# Side-chain swaps in an antibody Fv designed against dephospho-CoA kinase

The target was dephospho-CoA kinase from Corynebacterium jeikeium.

Target sequence: MITIGLTGGIGSGKSTVSSRLAELGAFIVDADLVAREIVEPGQPALAELADAFDGVLNPDGTLNRGELARQAFATPEATEKLNAITHPRIRARTEELFKQGRESGAQVLVYDMPLLIENGEVDKVDHVLVVDAPDELRIDRLVQHRGLDENDARRRIAAQIDRATRLNAADTVLDNSGTVEQLLEQVDGFWGGL

Starting Fv, numbered sequentially along each chain: VH: EVQLVESGGGLVQPGGSLRLSCAASGFTSSVYQVHWVRQAPGKGLEWVAKIGTYYAYKYYADSVKGRFTISADTSKNTAYLQMNSLRAEDTAVYYCSRPQRPGRRSVMDYWGQGTLVTVSS VL: DIQMTQSPSSLSASVGDRVTITCRASQDIYNFLAWYQQKPGKAPKLLIYSANKLQSGVPSRFSGSRSGTDFTLTISSLQPEDFATYYCQQSRSRRGLTFGQGTKVEIK

Folding the sequences together gives this model.
Amino acid sequence: MITIGLTGGIGSGKSTVSSRLAELGAFIVDADLVAREIVEPGQPALAELADAFDGVLNPDGTLNRGELARQAFATPEATEKLNAITHPRIRARTEELFKQGRESGAQVLVYDMPLLIENGEVDKVDHVLVVDAPDELRIDRLVQHRGLDENDARRRIAAQIDRATRLNAADTVLDNSGTVEQLLEQVDGFWGGL
Amino acid sequence: EVQLVESGGGLVQPGGSLRLSCAASGFTSSVYQVHWVRQAPGKGLEWVAKIGTYYAYKYYADSVKGRFTISADTSKNTAYLQMNSLRAEDTAVYYCSRPQRPGRRSVMDYWGQGTLVTVSS
Amino acid sequence: DIQMTQSPSSLSASVGDRVTITCRASQDIYNFLAWYQQKPGKAPKLLIYSANKLQSGVPSRFSGSRSGTDFTLTISSLQPEDFATYYCQQSRSRRGLTFGQGTKVEIK
């Protein structure tokens, strides 16, 4: 089995690539889904978060993510408390899913992780696959398809690692400056070499 | 116009240390990934170490782990190989190399001329 | 970790001959294989990347192919300047690379 770290900046079209790789037969490990799963009702981390942060549960017992974010990112100490509760469980669940991928007989595992590079996780994978698009095109896509204000889109892009830094970590670059069809042709070409 | 120039080779006793440099010039791209590859006299190529300079990801061949350290100074376009606890089997010509652009999957497009390291008593 | 077994260790051929060199990986490396040419006293030169893609400026008489874990470099019509040693190199894992042992091509 080969492990592929899939990443890209906001508005780059990473989800299109992830969906196509799944259709082609990849075992997908979605980092955002893992982070949500470990704090679902009945999970130990949710109980610990409710003990550590006041009023972070909704009436139905689910996590109030907005209120947690308000408290946890208010100070570095609160952020450390959040991370101490969540990071070990995210790590353990991710490792469990990698094991499930190996045991499933899958030939390709895709670790779909927006912050692969920023979090220093490139060593977890055999191959870093980057979805790339120019910043101005990413802004246009965020405004048109997600309804973001242009200044908000620019601010979100500026908060991420820059394009050159992302490209320098890449083992393969998929260019999404053109049509969806042109991007999918590159995905199919990459898959065909596996 | 594009050049990689190695320096710092020489004669050293077993257990000694040397620091190799790889100076880059004439590159139009800011992409930095540098490899060290060695070749013992009359033998084949052996990959030694790799660095990705923006995040300083460092990888080593098992034969040199714990003894060699790769580093880079991006402001000087120079990579380094610090070689400690040298052994006779480290005697080789040491090449530095790098890819032309991002996404080349550690393909070595450019090579320097090599610098000789001799480890002998 | 990944061993590259290259064969033959040497061969002799005449100008105009078709020459084939093989490289076997100890495990699946997909298309993450490159071929290099090295002449005496010179640094290696990249010929083929991604198993079968010709590097810019390399003559079209060079080609690469893959069958499972077996990789082949072919020189369709050997020229005097092709007298050299040839190496394969795998890059499946970003954490480590390996070369084959080399194949010396000598002109009869």

Binding was never measured; every structure and effect described here was computed.

## Heavy-chain CDR-H3 and CDR-H1

For the heavy-chain Gly103Leu mutant, predicted affinity fell sharply relative to the parent, meaning the best design so far. The glycine, in CDR-H3, had grazed target residues Ala170 to Val173, where a loop runs into a strand. With leucine, no reliable binding mode emerged, suggesting too little room for a branched side chain.

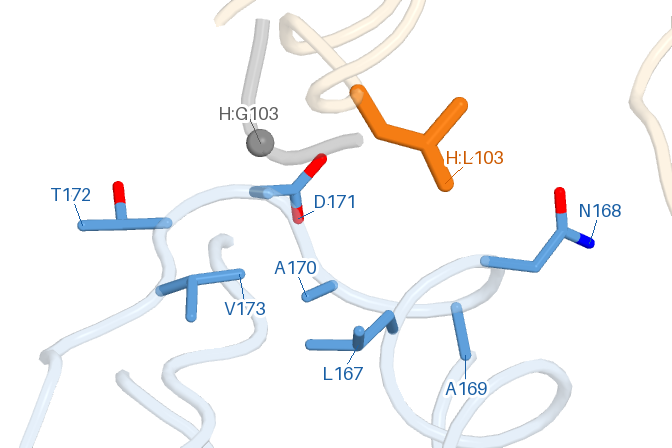
Heavy-chain Gly103Leu beside target Leu167 to Val173, with the old side chain gray, the new one orange and target residues blue. Each close-up shows one of several predicted models, with close polar atoms joined by dashes; the text goes by what most predictions agree on, which may be fewer bonds.

The modelled outcome of heavy-chain Gly103Arg was a strongly destabilized complex. Arginine might have paired with target Asp171, yet this mutant could not be placed reliably either. Since greasy and charged side chains fared alike, the position probably needed glycine's small size or backbone flexibility.

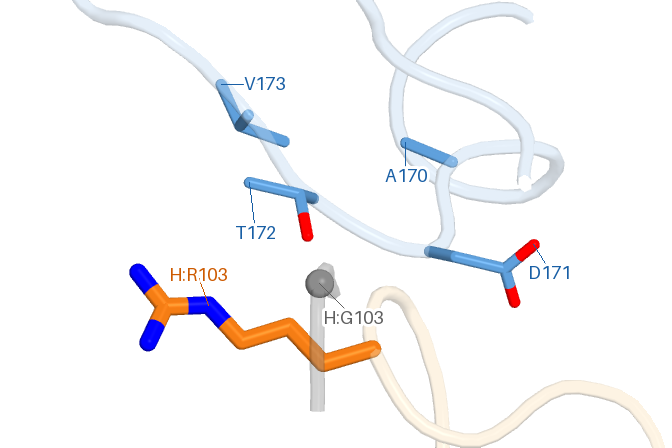
Heavy-chain Gly103Arg beside target Ala170 to Val173.

Heavy-chain Ser30Ile was predicted to be roughly binding-neutral. Neither residue at this CDR-H1 position kept a lasting contact with the target. Changes elsewhere may have cancelled: heavy-chain Arg105, for example, gained a salt bridge to target Asp171, while light-chain Arg94 lost its hold on target Val128 and Ala169. The parent was kept.

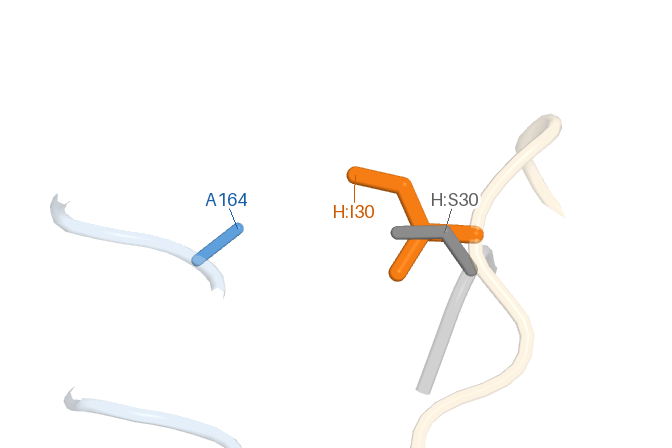
Heavy-chain Ser30Ile near target Ala164.

## Light-chain CDR-L1 and CDR-L3

In our computational screen, light-chain Asn31Lys/Ser93Gln was predicted to weaken binding greatly. Asn31 in CDR-L1 had rested against target Gly193, sharing a backbone hydrogen bond with it, whereas Ser93 in CDR-L3 had only brushed target Asp126. The mutant had no dependable placement. Either longer side chain could have been responsible.

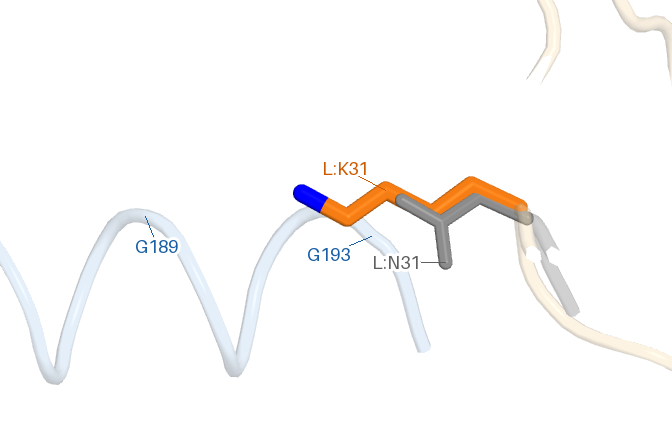
Light-chain Asn31Lys, overlaid on the parent's pose, with target Gly189 and Gly193.

## Heavy-chain contacts around target Asn168

For heavy-chain Tyr32Asp, computed affinity dropped far below the parent's. Tyrosine and aspartate alike made only glancing contact with Asn168, on a target helix, so the contacts did not explain the loss. The aromatic ring may have supported the shape of CDR-H1.

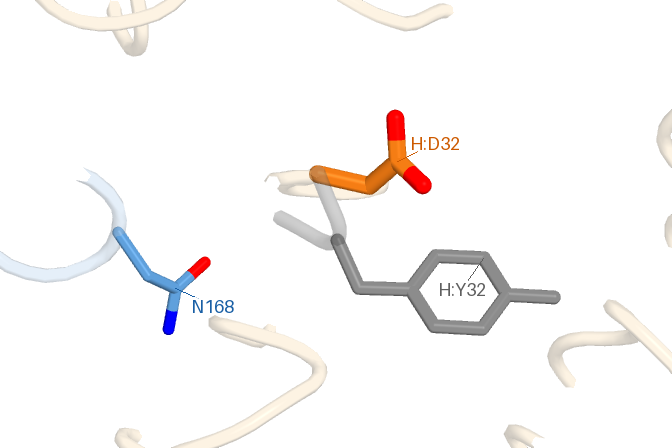
Heavy-chain Tyr32Asp beside target Asn168.

Heavy-chain Tyr54Leu stabilized the modelled complex and became the parent. In CDR-H2, the tyrosine had lain against target Asn168. Leucine kept that contact, reached target Ala164 and added a hydrogen bond from its backbone to Asn168. Heavy-chain Tyr32 gained a similar bond, and heavy-chain Val31 settled against target Ala164 and Leu167. The more compact side chain apparently let both loops sit closer to the helix.

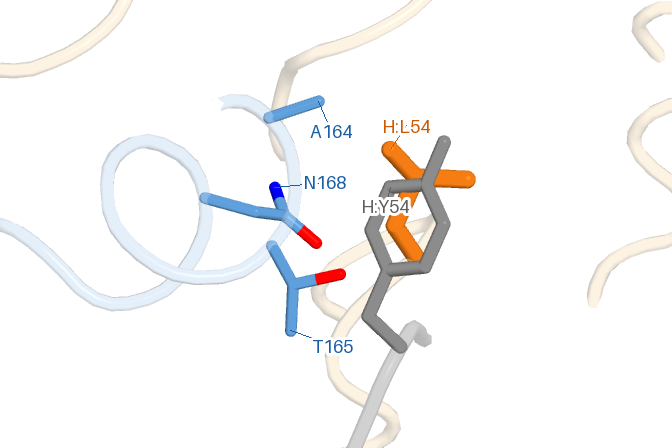
Heavy-chain Tyr54Leu with target Ala164, Thr165 and Asn168.

Heavy-chain Thr53Leu was about neutral for predicted binding and was not retained. The threonine's backbone had hydrogen-bonded to target Asn168, which leucine scarcely reached. Bonds from heavy-chain Tyr55 and light-chain Arg95 to the target backbone, at Ile117 and Asp123 respectively, also disappeared. Why these losses cost so little was unclear.

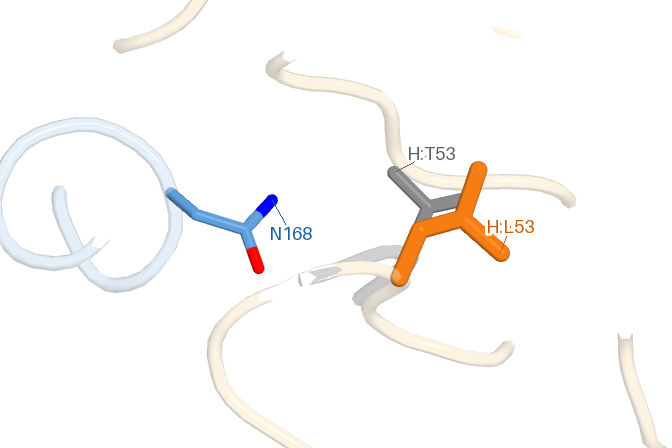
Heavy-chain Thr53Leu beside target Asn168.

## The target's N-terminus and acidic loops

Heavy-chain Gly103Ser/light-chain Phe32Ser was predicted to weaken binding severely, and no trustworthy complex was obtained. Phe32 in CDR-L1 had covered the target's strand residues Ile2 and His127, which serine is too small to do. The other swap again put a side chain at heavy-chain position 103, so either could have done the damage.

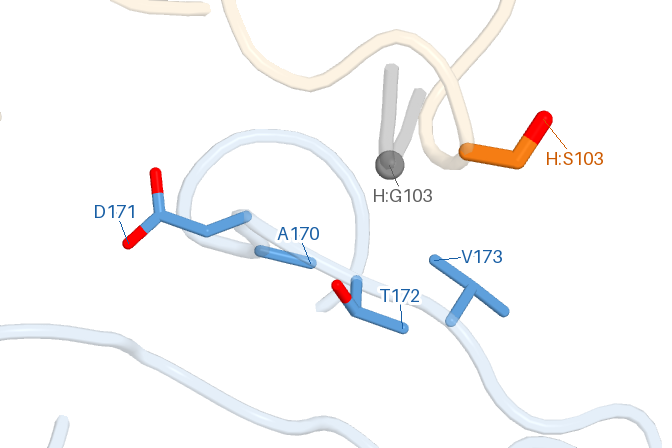
Heavy-chain Gly103Ser, overlaid on the parent's pose, with target Ala170 to Val173.

For light-chain Arg92Trp, predicted affinity fell steeply. This CDR-L3 arginine had formed a hydrogen bond to the backbone of target Met1 and a salt bridge with target Asp126. The mutant found no convincing pose, plausibly because a rigid, uncharged ring could not span these polar partners.

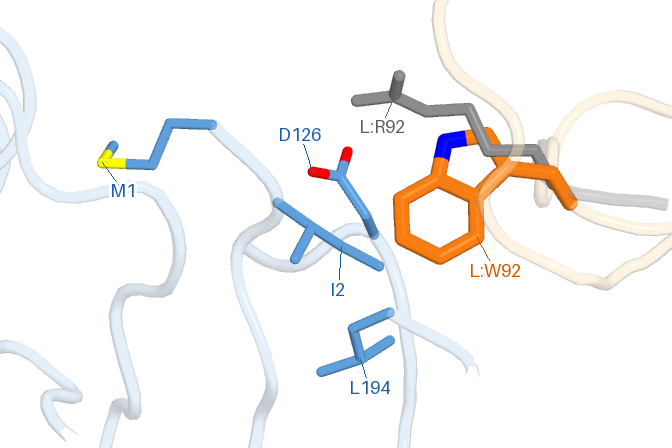
Light-chain Arg92Trp, overlaid on the parent's pose, with target Met1, Ile2, Asp126 and Leu194.

The computed outcome of heavy-chain Thr53Phe/light-chain Arg94Lys was a much less stable complex, with no well-defined pose. Thr53 had bonded through its backbone to target Asn168, while Arg94 had lain against target Val128 and formed a salt bridge with target Asp171. Lysine keeps the charge but lacks arginine's flat, multi-donor head, and phenylalanine may have crowded CDR-H2. The effects could not be separated.

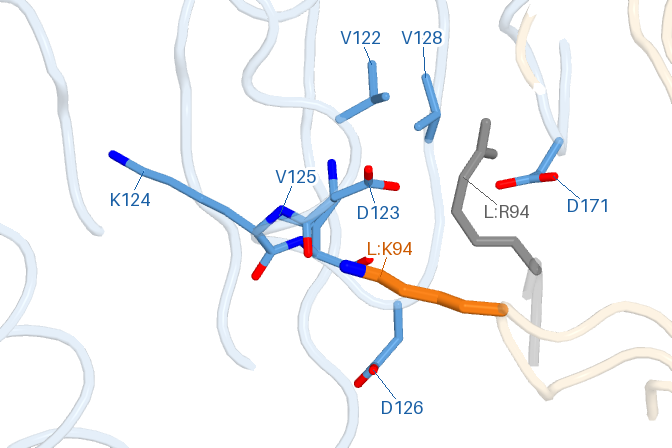
Light-chain Arg94Lys, overlaid on the parent's pose, with target Val122 to Asp126, Val128 and Asp171.

Light-chain Tyr30Phe/Arg95Ser was essentially binding-neutral in the prediction, and the parent stood. Phenylalanine kept tyrosine's packing against target Ile2 and Leu194 but lost the hydrogen bond to the Ile2 backbone. Serine gave up arginine's contacts with target Asp123, and heavy-chain Val31 drew away from the target helix. The ring at light-chain position 30 seemed to matter more than its hydroxyl.

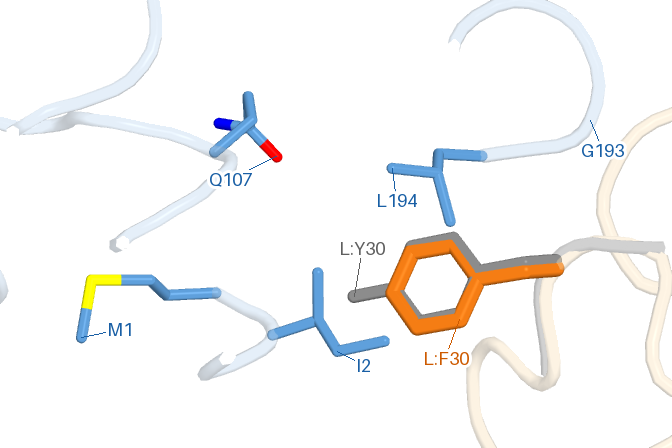
Light-chain Tyr30Phe with target Met1, Ile2, Gln107, Gly193 and Leu194.

In the screen, heavy-chain Leu54Val/light-chain Tyr30Arg was predicted to weaken binding drastically, leaving the Fv without a credible placement. The shorter valine may not have reached target Ala164 and Asn168 as leucine had. Arginine, meanwhile, put a charge where a ring had covered the hydrophobic target residues Ile2 and Leu194. Neither swap was tested alone.

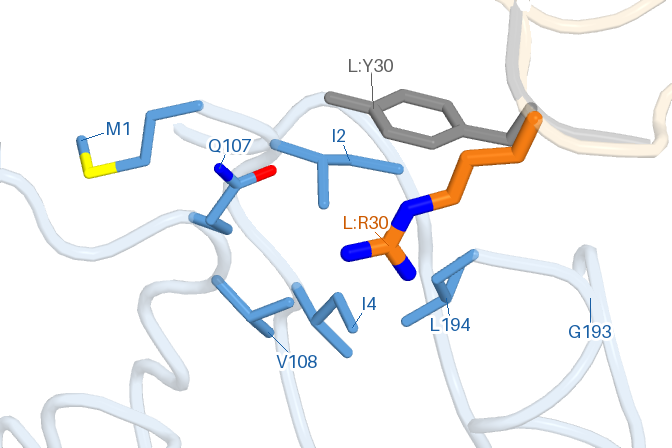
Light-chain Tyr30Arg, overlaid on the parent's pose, with target Met1, Ile2, Ile4, Gln107, Val108, Gly193 and Leu194.

For heavy-chain Pro102Arg/light-chain Arg92Gln, expected affinity was far lower than the parent's, and the pose was unresolved. Pro102 had rested on target Leu167 and probably stiffened CDR-H3. Glutamine could not reproduce the salt bridge from Arg92 to target Asp126. Either loss might have sufficed.

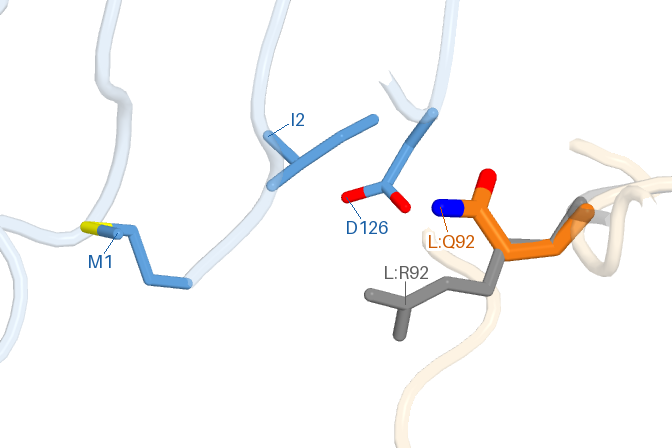
Light-chain Arg92Gln, overlaid on the parent's pose, with target Met1, Ile2 and Asp126.

## Heavy-chain loops beside target Asp171

Heavy-chain Arg105Ser stabilized the predicted complex and was carried forward. The CDR-H3 arginine had hydrogen-bonded to target Asp126 and His127 and formed a salt bridge with target Asp171. Serine kept only the backbone pairing with Asp171, adding a side-chain bond to that residue's backbone. Heavy-chain Val31 lost its helix contacts, but heavy-chain Tyr32 now packed against target Asn168, light-chain Phe32 reached target Leu194, and light-chain Arg94 paired with the backbone of target Asp126. Removing one arginine may have relieved crowding, since Arg94 already engaged Asp171.

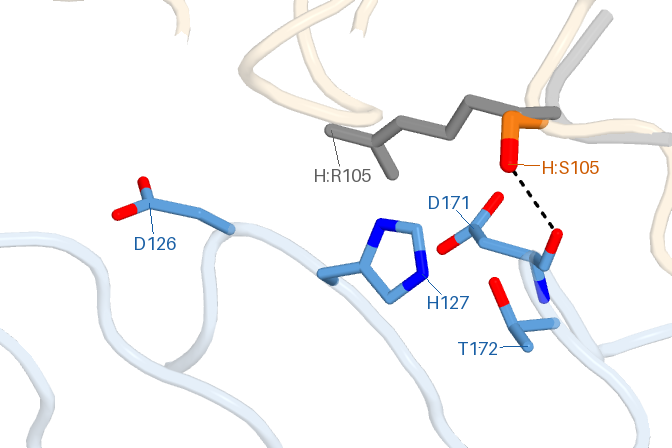
Heavy-chain Arg105Ser with target Asp126, His127, Asp171 and Thr172.

Heavy-chain Gly52Tyr/Tyr55Ser was a predicted gain for binding and became the parent. Gly52 had hardly met target Asn168, whereas tyrosine lay across Asn168 and Ala169 and hydrogen-bonded to target Asp171. Ser55 surrendered the old ring's contacts with target Ile117, Val122, Thr165 and Ala169, but kept the backbone bond to Asn168 and added one from its hydroxyl. Heavy-chain Tyr57 took up packing against Val122 while losing its bond to Asn168. Removing one ring may have made room for the other, so the gain belonged to the pair.

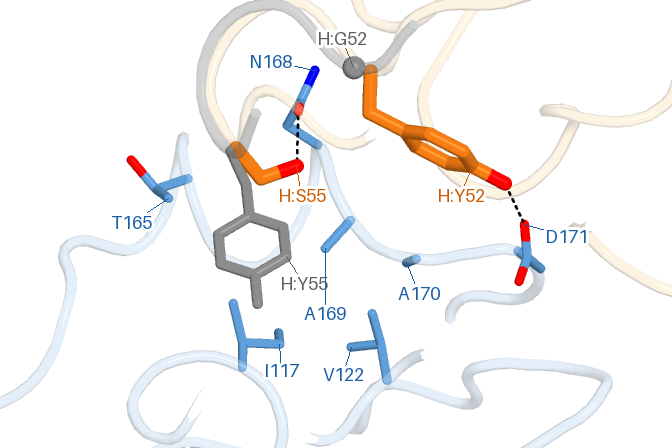
Heavy-chain Gly52Tyr/Tyr55Ser with target Ile117, Val122, Thr165 and Asn168 to Asp171.

## CDR-L3 at target Asp126

Light-chain Arg92Leu/Arg95Lys was predicted to weaken binding and was set aside. Both arginines had formed salt bridges with target Asp126 and hydrogen bonds to the target backbone, Arg92 at Met1 and Arg95 at Asp123 and Val125. Leucine merely packed against target Ile2, and lysine against Asp123. Light-chain Arg94 also lost contact with Asp126, and light-chain Phe32 with Ile2. The new packing apparently could not replace this polar network.

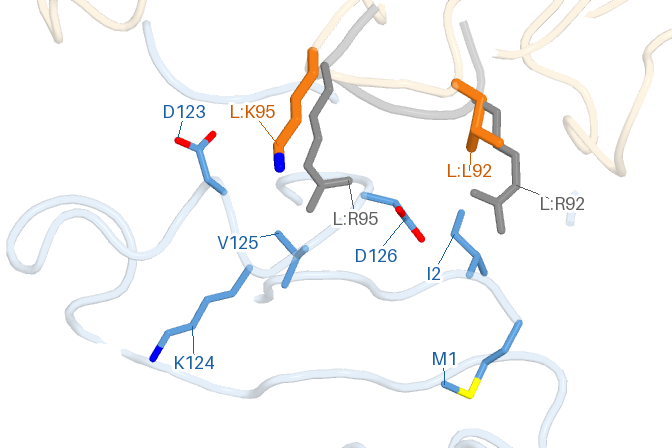
Light-chain Arg92Leu/Arg95Lys with target Met1, Ile2 and Asp123 to Asp126.

## The resulting design and the target's preferences

The best design carried heavy-chain Gly52Tyr/Tyr54Leu/Tyr55Ser/Arg105Ser with an unchanged light chain. Its interface was modelled confidently, and it was predicted to bind far better than the starting Fv.

Final sequence: VH: EVQLVESGGGLVQPGGSLRLSCAASGFTSSVYQVHWVRQAPGKGLEWVAKIYTLSAYKYYADSVKGRFTISADTSKNTAYLQMNSLRAEDTAVYYCSRPQRPGRSSVMDYWGQGTLVTVSS VL: DIQMTQSPSSLSASVGDRVTITCRASQDIYNFLAWYQQKPGKAPKLLIYSANKLQSGVPSRFSGSRSGTDFTLTISSLQPEDFATYYCQQSRSRRGLTFGQGTKVEIK

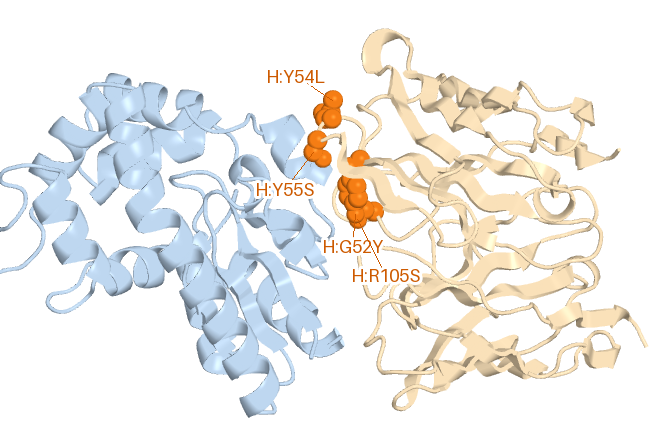
The final complex, with the target pale blue, the binder pale orange and side chains that differ from the start as orange spheres.

At the target helix around Asn168, the predictions favored a close fit by the heavy chain: leucine at 54, tyrosine at 52 paired with a small hydrogen-bonding serine at 55, and tyrosine retained at 32. In CDR-H3 they favored glycine at 103 and serine over arginine at 105, with Pro102 resting on target Leu167.

On the light chain, the favored design placed aromatic rings at 30 and 32 over target Ile2 and Leu194, Asn31 against target Gly193, and arginines at 92 and 94 against target Asp126 and Asp171. Much of this support came from paired swaps, and Arg95 appeared replaceable in one earlier parent.

The predictions argued against bulk at heavy-chain 103, aspartate at heavy-chain 32 and replacement of light-chain Arg92. Positive charge near the target's aspartates was not enough in itself, and seemed useful only where the side chain fitted.